Side-chain substitutions in a nanobody directed at Immunity protein 50

The target is Immunity protein 50 from Bacillales, or possibly one domain of it: MEENLKDMDFGYFIGQVVTGVNTDEHAPLVIQFEKGSLIVECPWRLCRNNEIILGETDCISAPDKFTYKEIYKIIGKKKIVGIDNFMGRFFVITFEDQIIFELFHASSYFEGWNLIGDNGFGLFTIPGGEYA

The starting binder is a nanobody, numbered sequentially along its chain: EVQLQASGGGLVQAGGSLRLSCAASGSSFDIYSMAWYRQSPGKERELVAKSRGDLTKYADSVKGRFTISNDAAKNTVDLQMNSLKPEDTAVYYCNALVQVTVDGRLLVVVVWGQGTQVTVSS

Co-folded model of the target and the binder:
């Protein structure tokens, strides 16, 4: 891979809406878009208007109160307005209504995130912070 | 619809071995990943081992004793469990993330198999 992730064209995803979020918290988080999917196996948080409104820690620490259904309540049917990727280690999806989804690939041993498009787009992180 | 069938559980003495097998079946799907989880009474279900292509991952408690392997041609994943300990006693569940096409759209869905009991006597 010869290009910086900052330079990758995520235009295929801009304007797509969130159509689903899996509800089984024992499995990796999967977010469905109209023409793609995001698989999340790393820490994450959701922010609105510069406040953290839900994070992975909430779902782990208080699973009776915070579930993946809460994610869909926040981002369901929202359009993607931006994607920013910082070296694969910090990955940010901006939705309409000032909602920001932040992903943190933070492991030398575990996978991080994988973004898949119906057009054949594929970008994923691997253990140690590499990507392909 | 994709289904997972797990097999290979049973009763074994400490220090023994068991091999679990899980096969995915259905129409028009591709496997993204397959994994084994386990759940002991009163505890949360935990990841034991995961396989995605050439990448593997193990829980610290089983590393060096368990080996996950896949056969992409058969859509199967096996878990070879060696040097079993009483604390490995649990119901083991096969899990897969699969890519399916529904109404012309590619989706990633989560699929679980039924549990298989592994009991390790001291």
């Amino acid at each position: 891979m010869e290009e910086n992730l900052k330079d990758m064209d995520f235009g295929y995803f801009i304007g797509q809406v969130v159509t689903g979020v899996n509800t089984d918290e024992h499995a990796p988080l999967v977010i469905q878009f109209e023409k793609g999917s995001l698989i999340v196996e790393c820490p994450w948080r959701l922010c609105r208007n510069n406040e953290i409104i839900l994070g992975e820690t909430d779902c782990i620490s208080a699973p009776d109160k915070f579930t993946y259904k809460e994610i869909y309540k926040i981002i369901g049917k929202k359009k993607i307005v931006g994607i920013d990727n910082f070296m694969g280690r910090f990955f940010v999806i901006t939705f309409e209504d000032q909602i920001i989804f932040e992903l943190f690939h933070a492991s030398s041993y575990f996978e991080g995130w994988n973004l898949i498009g119906d057009n054949g787009f594929g970008l994923f992180t691997i253990p140690g912070g590499e990507y392909a | 619809e994709v289904q997972l069938q797990a097999s290979g559980g049973g009763l074994v003495q400490a220090g023994g071995s068991l091999r679990l097998s899980c096969a995915a079946s259905g129409s028009s799907f591709d496997i993204y990943s397959m994994a084994w989880y386990r759940q002991s009474p009163g505890k949360e279900r935990e990841l034991v081992a995961k396989s995605r292509g050439d990448l593997t991952k193990y829980a610290d408690s089983v590393k060096g004793r368990f080996t996950i392997s896949n056969d992409a041609a058969k859509n199967t994943v096996d878990l070879q469990m060696n040097s079993l300990k009483p604390e490995d006693t649990a119901v083991y569940y096969c899990n897969a993330l699969v890519q399916v096409t529904v109404d012309g759209r590619l989706l990633v869905v989560v699929v679980w198999g039924q549990g298989t009991q592994v009991t390790v006597s001291s």

Every structure and every verdict on binding here is computed, and none has been measured.

The first mutant pairs L106R with V110I, both in the binder's CDR3, and predicted affinity is essentially unchanged. R106 rests against target D118, which leucine only grazed. I110 keeps valine's contacts with target N22 and A27, and its extra carbon reaches V30. Binder L55 and R45, however, lose their packing on the target, so gains and losses may cancel. The starting design remains the incumbent, the best so far.

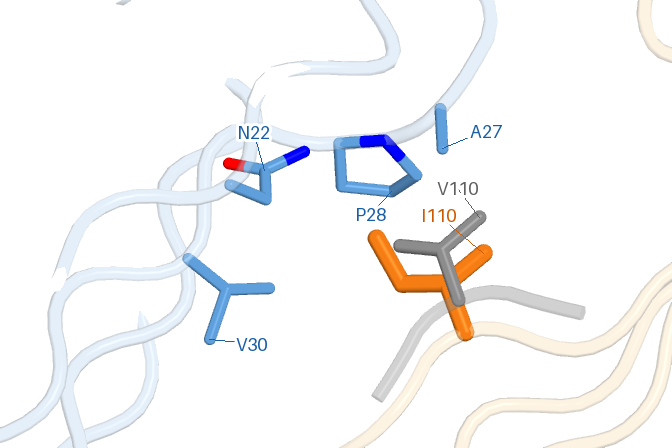
V110I near target N22, A27, P28 and V30, with the old side chain gray, the new one orange and target residues blue. The close-ups each come from a single predicted structure, whose polar contacts are dashed; the text counts only contacts that most of the models share.

The CDR3 pair L97I and L107M is predicted to be harmful. In the incumbent, L97 lies on the nonpolar side chains of target P28 and I39, and L107 lies on target Q32. The mutant cannot be placed with confidence, leaving no new contacts to interpret, and is dropped.

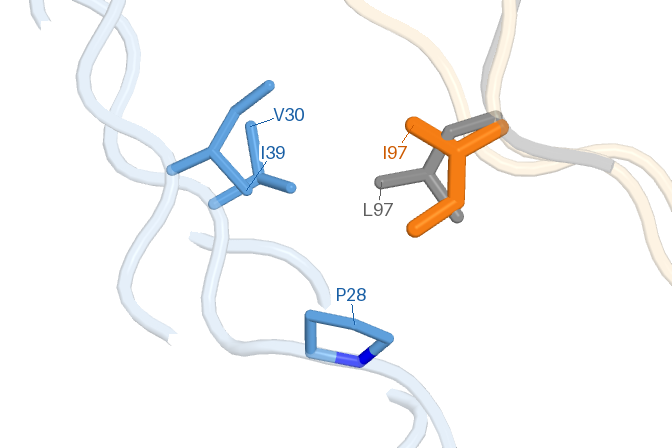
L97I near target P28, V30 and I39.

With L55I and K57I in CDR2 and R105K in CDR3, predicted affinity is much higher. Position 55 moves from target E111 to P127. Where K57 touched only target F110, I57 spreads across Y109, F110 and E111, plausibly because a branched hydrocarbon suits this aromatic stretch. K105 stays against target E34 but gives up arginine's hydrogen bonds to the target backbone. The credit cannot be divided, and all three substitutions enter the new incumbent.

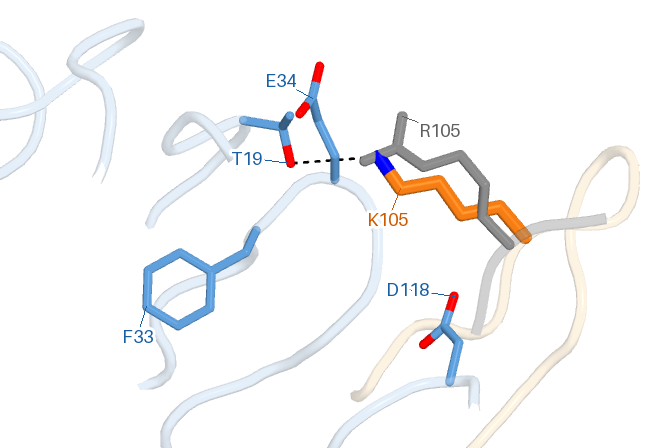
R105K near target T19, F33, E34 and D118.

Combining L97Y, L106S and L107R in CDR3 has a strongly negative predicted effect. The leucines met target P28 and I39, the edge of D118, and Q32, respectively. Larger or more polar replacements may fit these surfaces poorly, but no reliable complex emerges to show which matters. The incumbent stands.

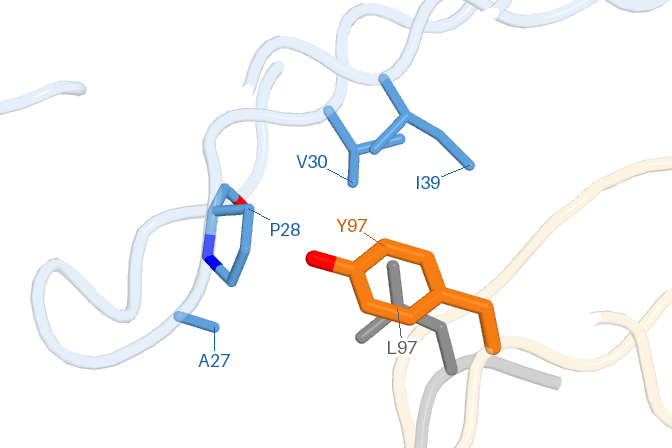
L97Y near target A27, P28, V30 and I39.

R52Q in CDR2, together with L107Y, is predicted to be very harmful and is discarded. Binder R52 forms a salt bridge with target E111 and a hydrogen bond to the backbone of T125. Neutral glutamine cannot supply that charge pairing, a likely cost, although the binding mode is uncertain and the tyrosine may contribute.

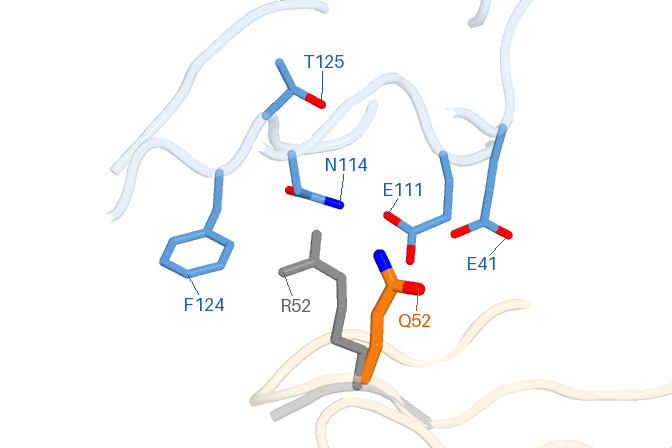
R52Q, overlaid on the incumbent's pose, near target E41, E111, N114, F124 and T125.

I57V alone gives lower predicted affinity. Valine still touches target Y109 and F110 but no longer reaches E111, while binder Y32 and K50 lose packing on target F124 and E111, respectively. Isoleucine's extra carbon appears to help seat this part of the interface, and I57 stays.

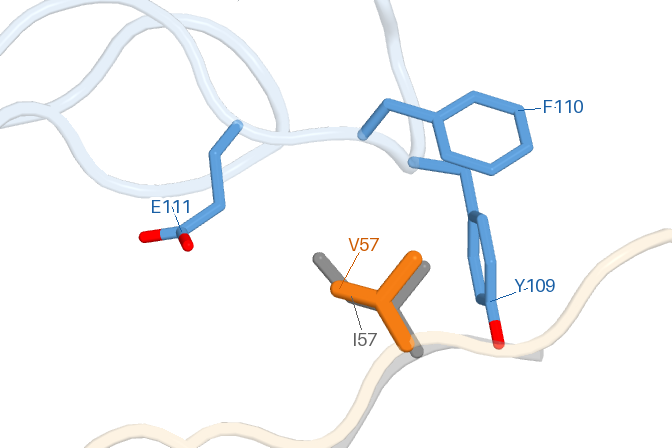
I57V near target Y109, F110 and E111.

For the single substitution L97V, predicted affinity is much lower. Leucine's packing on target P28 and I39 gives way to a model with no dependable placement of the binder. Valine is shorter and branches closer to the backbone, so hydrophobicity without the matching reach and shape seems insufficient. L97 is retained.

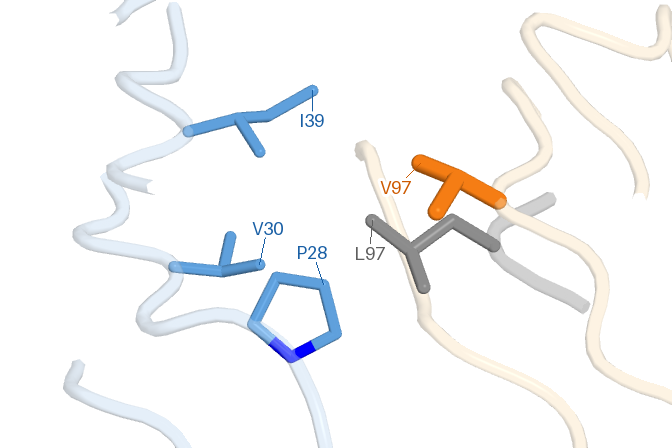
L97V near target P28, V30 and I39.

The mutant carrying Y32F in CDR1, R52V and L107Y shows a large negative predicted effect. Binder Y32 lies against target I39, N114, I116 and F124 and hydrogen-bonds to N114. Phenylalanine lacks its hydroxyl, and valine lacks the charge that R52 offers target E111. With the complex unresolved, no one substitution can be blamed, and none is kept.

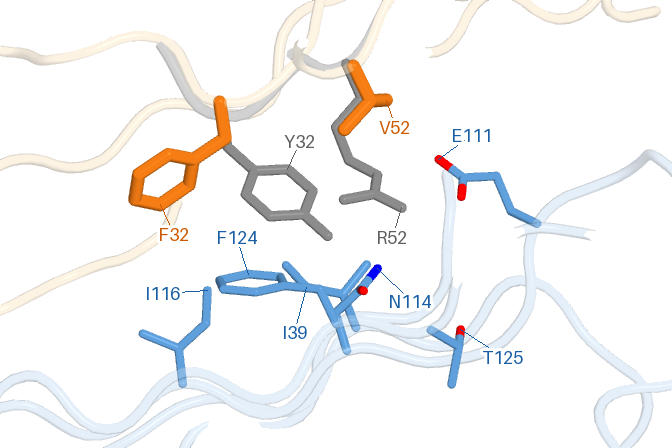
Y32F and R52V, overlaid on the incumbent's pose, near target I39, E111, N114, I116, F124 and T125.

Y32S with L107A is predicted to be very harmful. Serine has a hydroxyl but no ring to cover target I39, I116 and F124, and alanine offers target Q32 less surface than leucine. Lost packing is a reasonable inference, though the prediction settles on no trustworthy arrangement. The incumbent is unchanged.

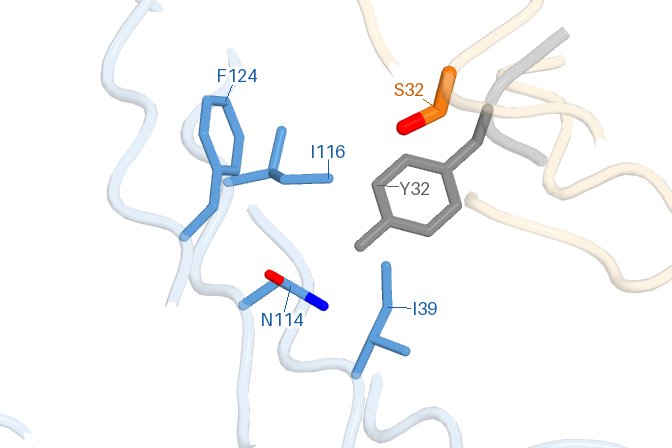
Y32S near target I39, N114, I116 and F124.

Predicted affinity is lower with L97M and Q99I in CDR3. Methionine preserves the contacts with target P28 and I39, and I99 skims target I116 just as glutamine did. Small gains and losses elsewhere do not explain the result. The pair is set aside.

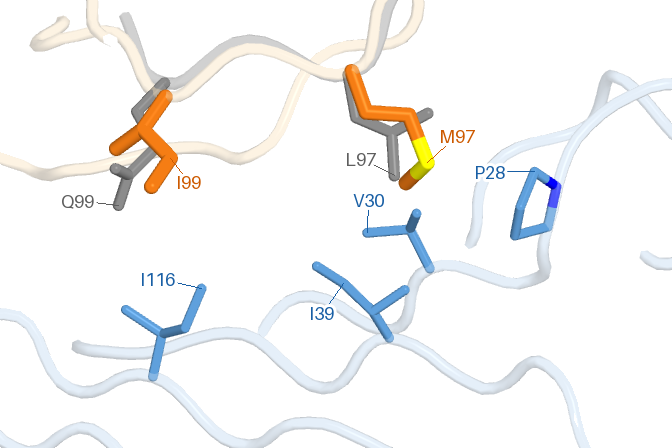
L97M and Q99I near target P28, V30, I39 and I116.

The predicted effect of K50R and Y58V in CDR2 is strongly negative. Binder K50 forms salt bridges with target E41 and E111, and the backbone of Y58 hydrogen-bonds to target Y109. Arginine's broader head may not fit between the glutamates, or valine may disturb the backbone contact. The model is too uncertain to decide, and neither is adopted.

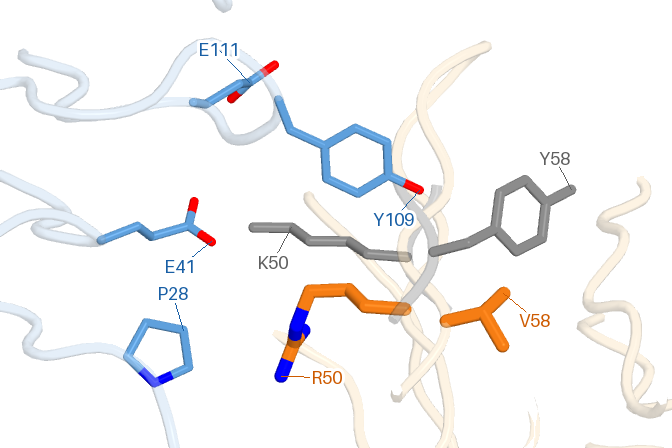
K50R and Y58V near target P28, E41, Y109 and E111.

When I55L is paired with V110I, predicted affinity is higher. The restored L55 touches target E111 as well as P127, and I110 extends from target A27 to N22 and V30. Better filling at these sites apparently outweighs losses that include the hydrogen bond from binder R52 to target T125. V110I brought no net gain alongside L106R, so its own share is unclear. This mutant becomes the incumbent.

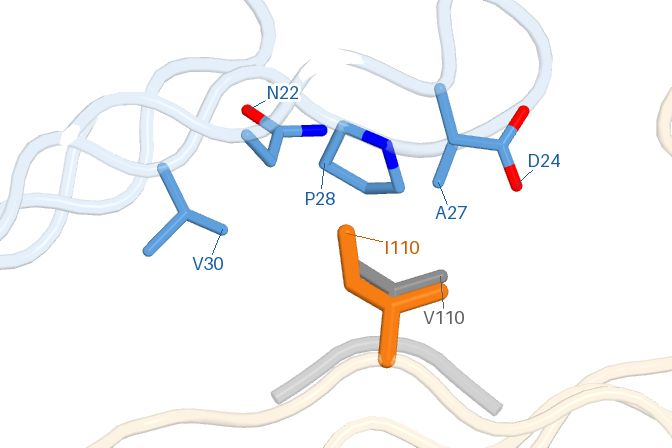
V110I near target N22, D24, A27, P28 and V30.

Y32D, L55G and Y58E together are predicted to be very harmful. D32 still hydrogen-bonds to target N114 but loses all of the ring's packing, while G55 and E58 make no lasting contact with the target. Both new carboxylates also approach an acidic surface, which may add repulsion. The incumbent holds.

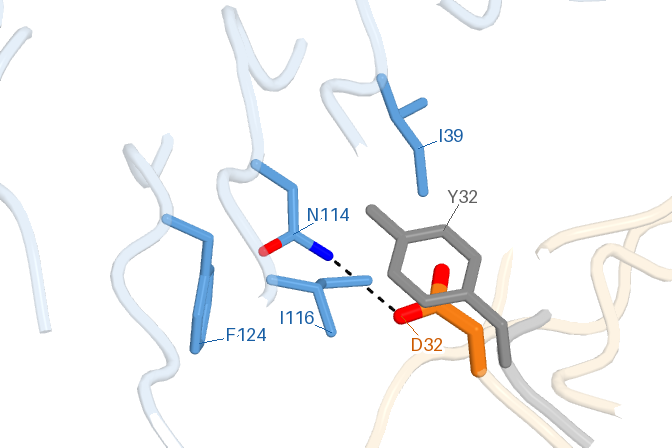
Y32D near target I39, N114, I116 and F124.

L107P on its own is predicted to be helpful. Leucine packed against target Q32, whereas proline only brushes Q32 and S37. Next door, the backbone of binder L106 gains a hydrogen bond to target D118, although binder V108 loses contact with target I39. Proline restricts backbone rotation and may hold CDR3 in a favorable shape. P107 joins the incumbent.

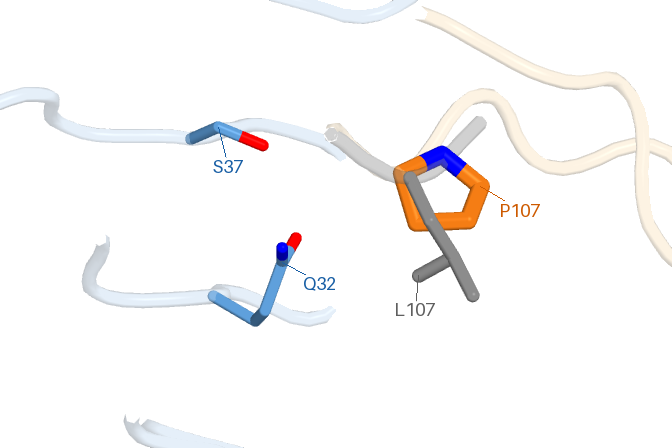
L107P near target Q32 and S37.

A mutant with T56K and Y58I in CDR2 and Q99F has lower predicted affinity. K56 remains marginal to target Y109, and I58 keeps the backbone hydrogen bond to it. F99 packs more fully on target I116 than glutamine did, but binder Y32 loses packing on target N114. The new ring may disturb the tyrosine, though the cause is not isolated. None of these changes is kept.

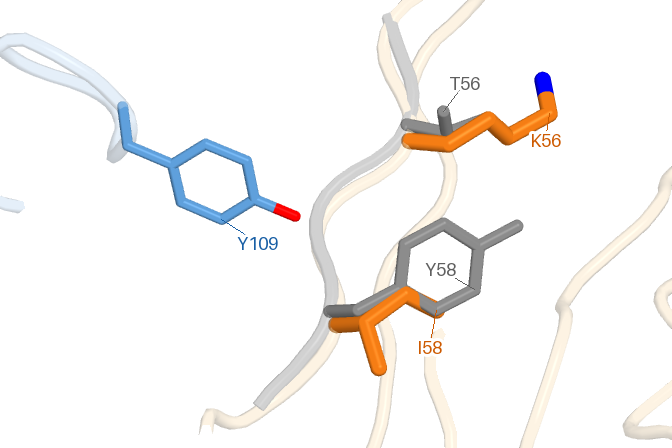
Y58I and T56K near target Y109.

Y58F with L106M is predicted to be harmless, with no clear gain. F58 and M106 preserve the backbone hydrogen bonds to target Y109 and D118, respectively, and methionine packs on D118 as leucine did. Bonding through the backbone probably explains this tolerance of similar side chains. The incumbent stays.

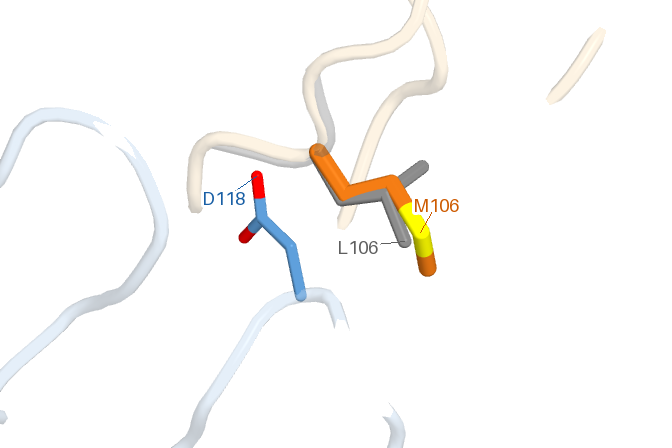
L106M near target D118.

Restoring the starting residues through I57K and K105R makes predicted affinity much lower. R105 gains a salt bridge with target D118 and a hydrogen bond to the backbone of F33. K57, however, retains only target F110, and binder Y58 loses its hydrogen bond to target Y109. Together with I57V, this suggests that position 57 matters more than the added polar contacts. The reversions are discarded.

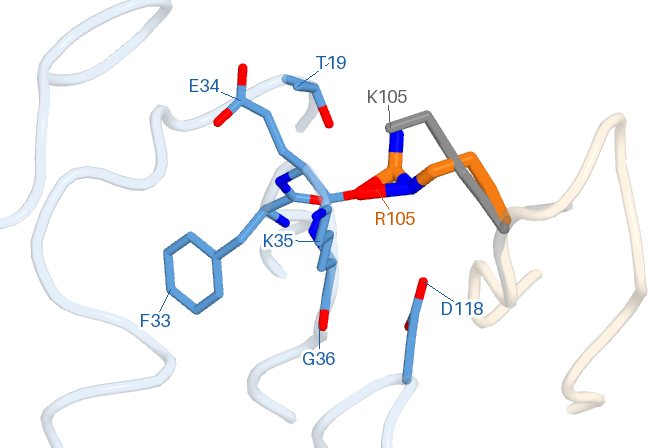
K105R near target T19, F33, E34, K35, G36 and D118.

Y32R, L55Y and L97F have a large negative predicted effect. R32 keeps only target I116, losing the hydrogen bond to N114. F97 still meets target P28 and I39, while Y55 leaves E111 to lie on F124, I126 and P127. Binder I57 and Y58 both lose target Y109, suggesting that the bulkier residues shift CDR2. The incumbent is retained.

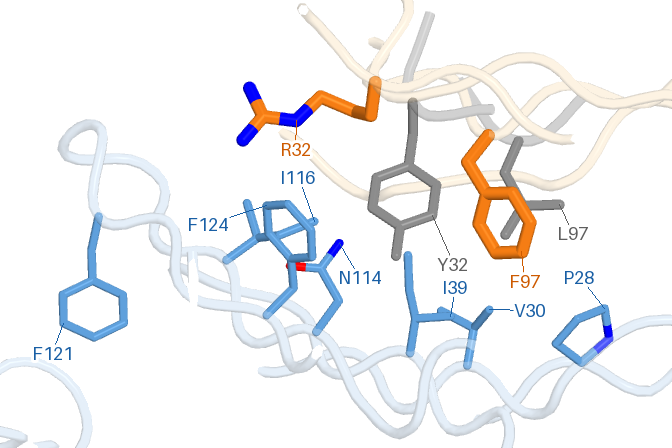
Y32R and L97F near target P28, V30, I39, N114, I116, F121 and F124.

The best design overall is the incumbent established by L107P. It differs from the start by K57I, R105K, L107P and V110I, with a confidently modelled interface and much higher predicted affinity.

Its sequence is: EVQLQASGGGLVQAGGSLRLSCAASGSSFDIYSMAWYRQSPGKERELVAKSRGDLTIYADSVKGRFTISNDAAKNTVDLQMNSLKPEDTAVYYCNALVQVTVDGKLPVVIVWGQGTQVTVSS

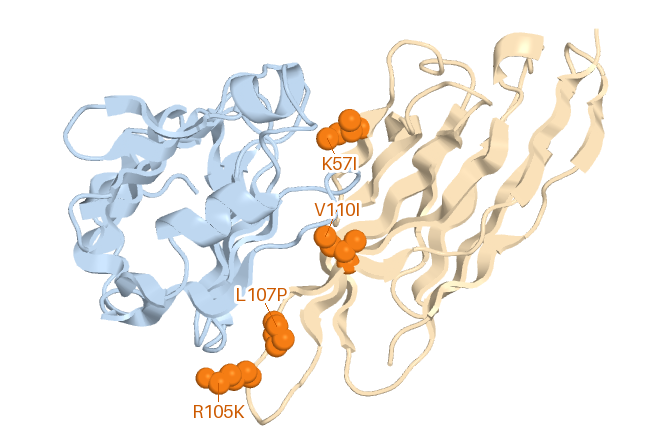
The final complex, with the target pale blue, the binder pale orange and side chains that differ from the start as orange spheres.

For this target, the predictions favor closely fitted hydrophobic side chains alongside positive charge facing the glutamates. The clearest preferences, each tested alone, are binder I57 on target Y109, F110 and E111, binder L97 on target P28 and I39, and a proline at binder position 107. Combined substitutions support keeping binder Y32, with a ring for target I39, I116 and F124 and a hydroxyl for N114, as well as binder K50 and R52 opposite target E41 and E111.

The favored design also places L55 against target E111 and P127, K105 beside target E34, and I110 against target N22, A27 and V30. Binder positions 58 and 106 hydrogen-bond through the backbone and tolerate similar side chains. The predictions argue against shortening 57 or 97 and, less directly, against removing the ring at 32 or the charge at 52, or gaining peripheral contacts at the expense of these central ones.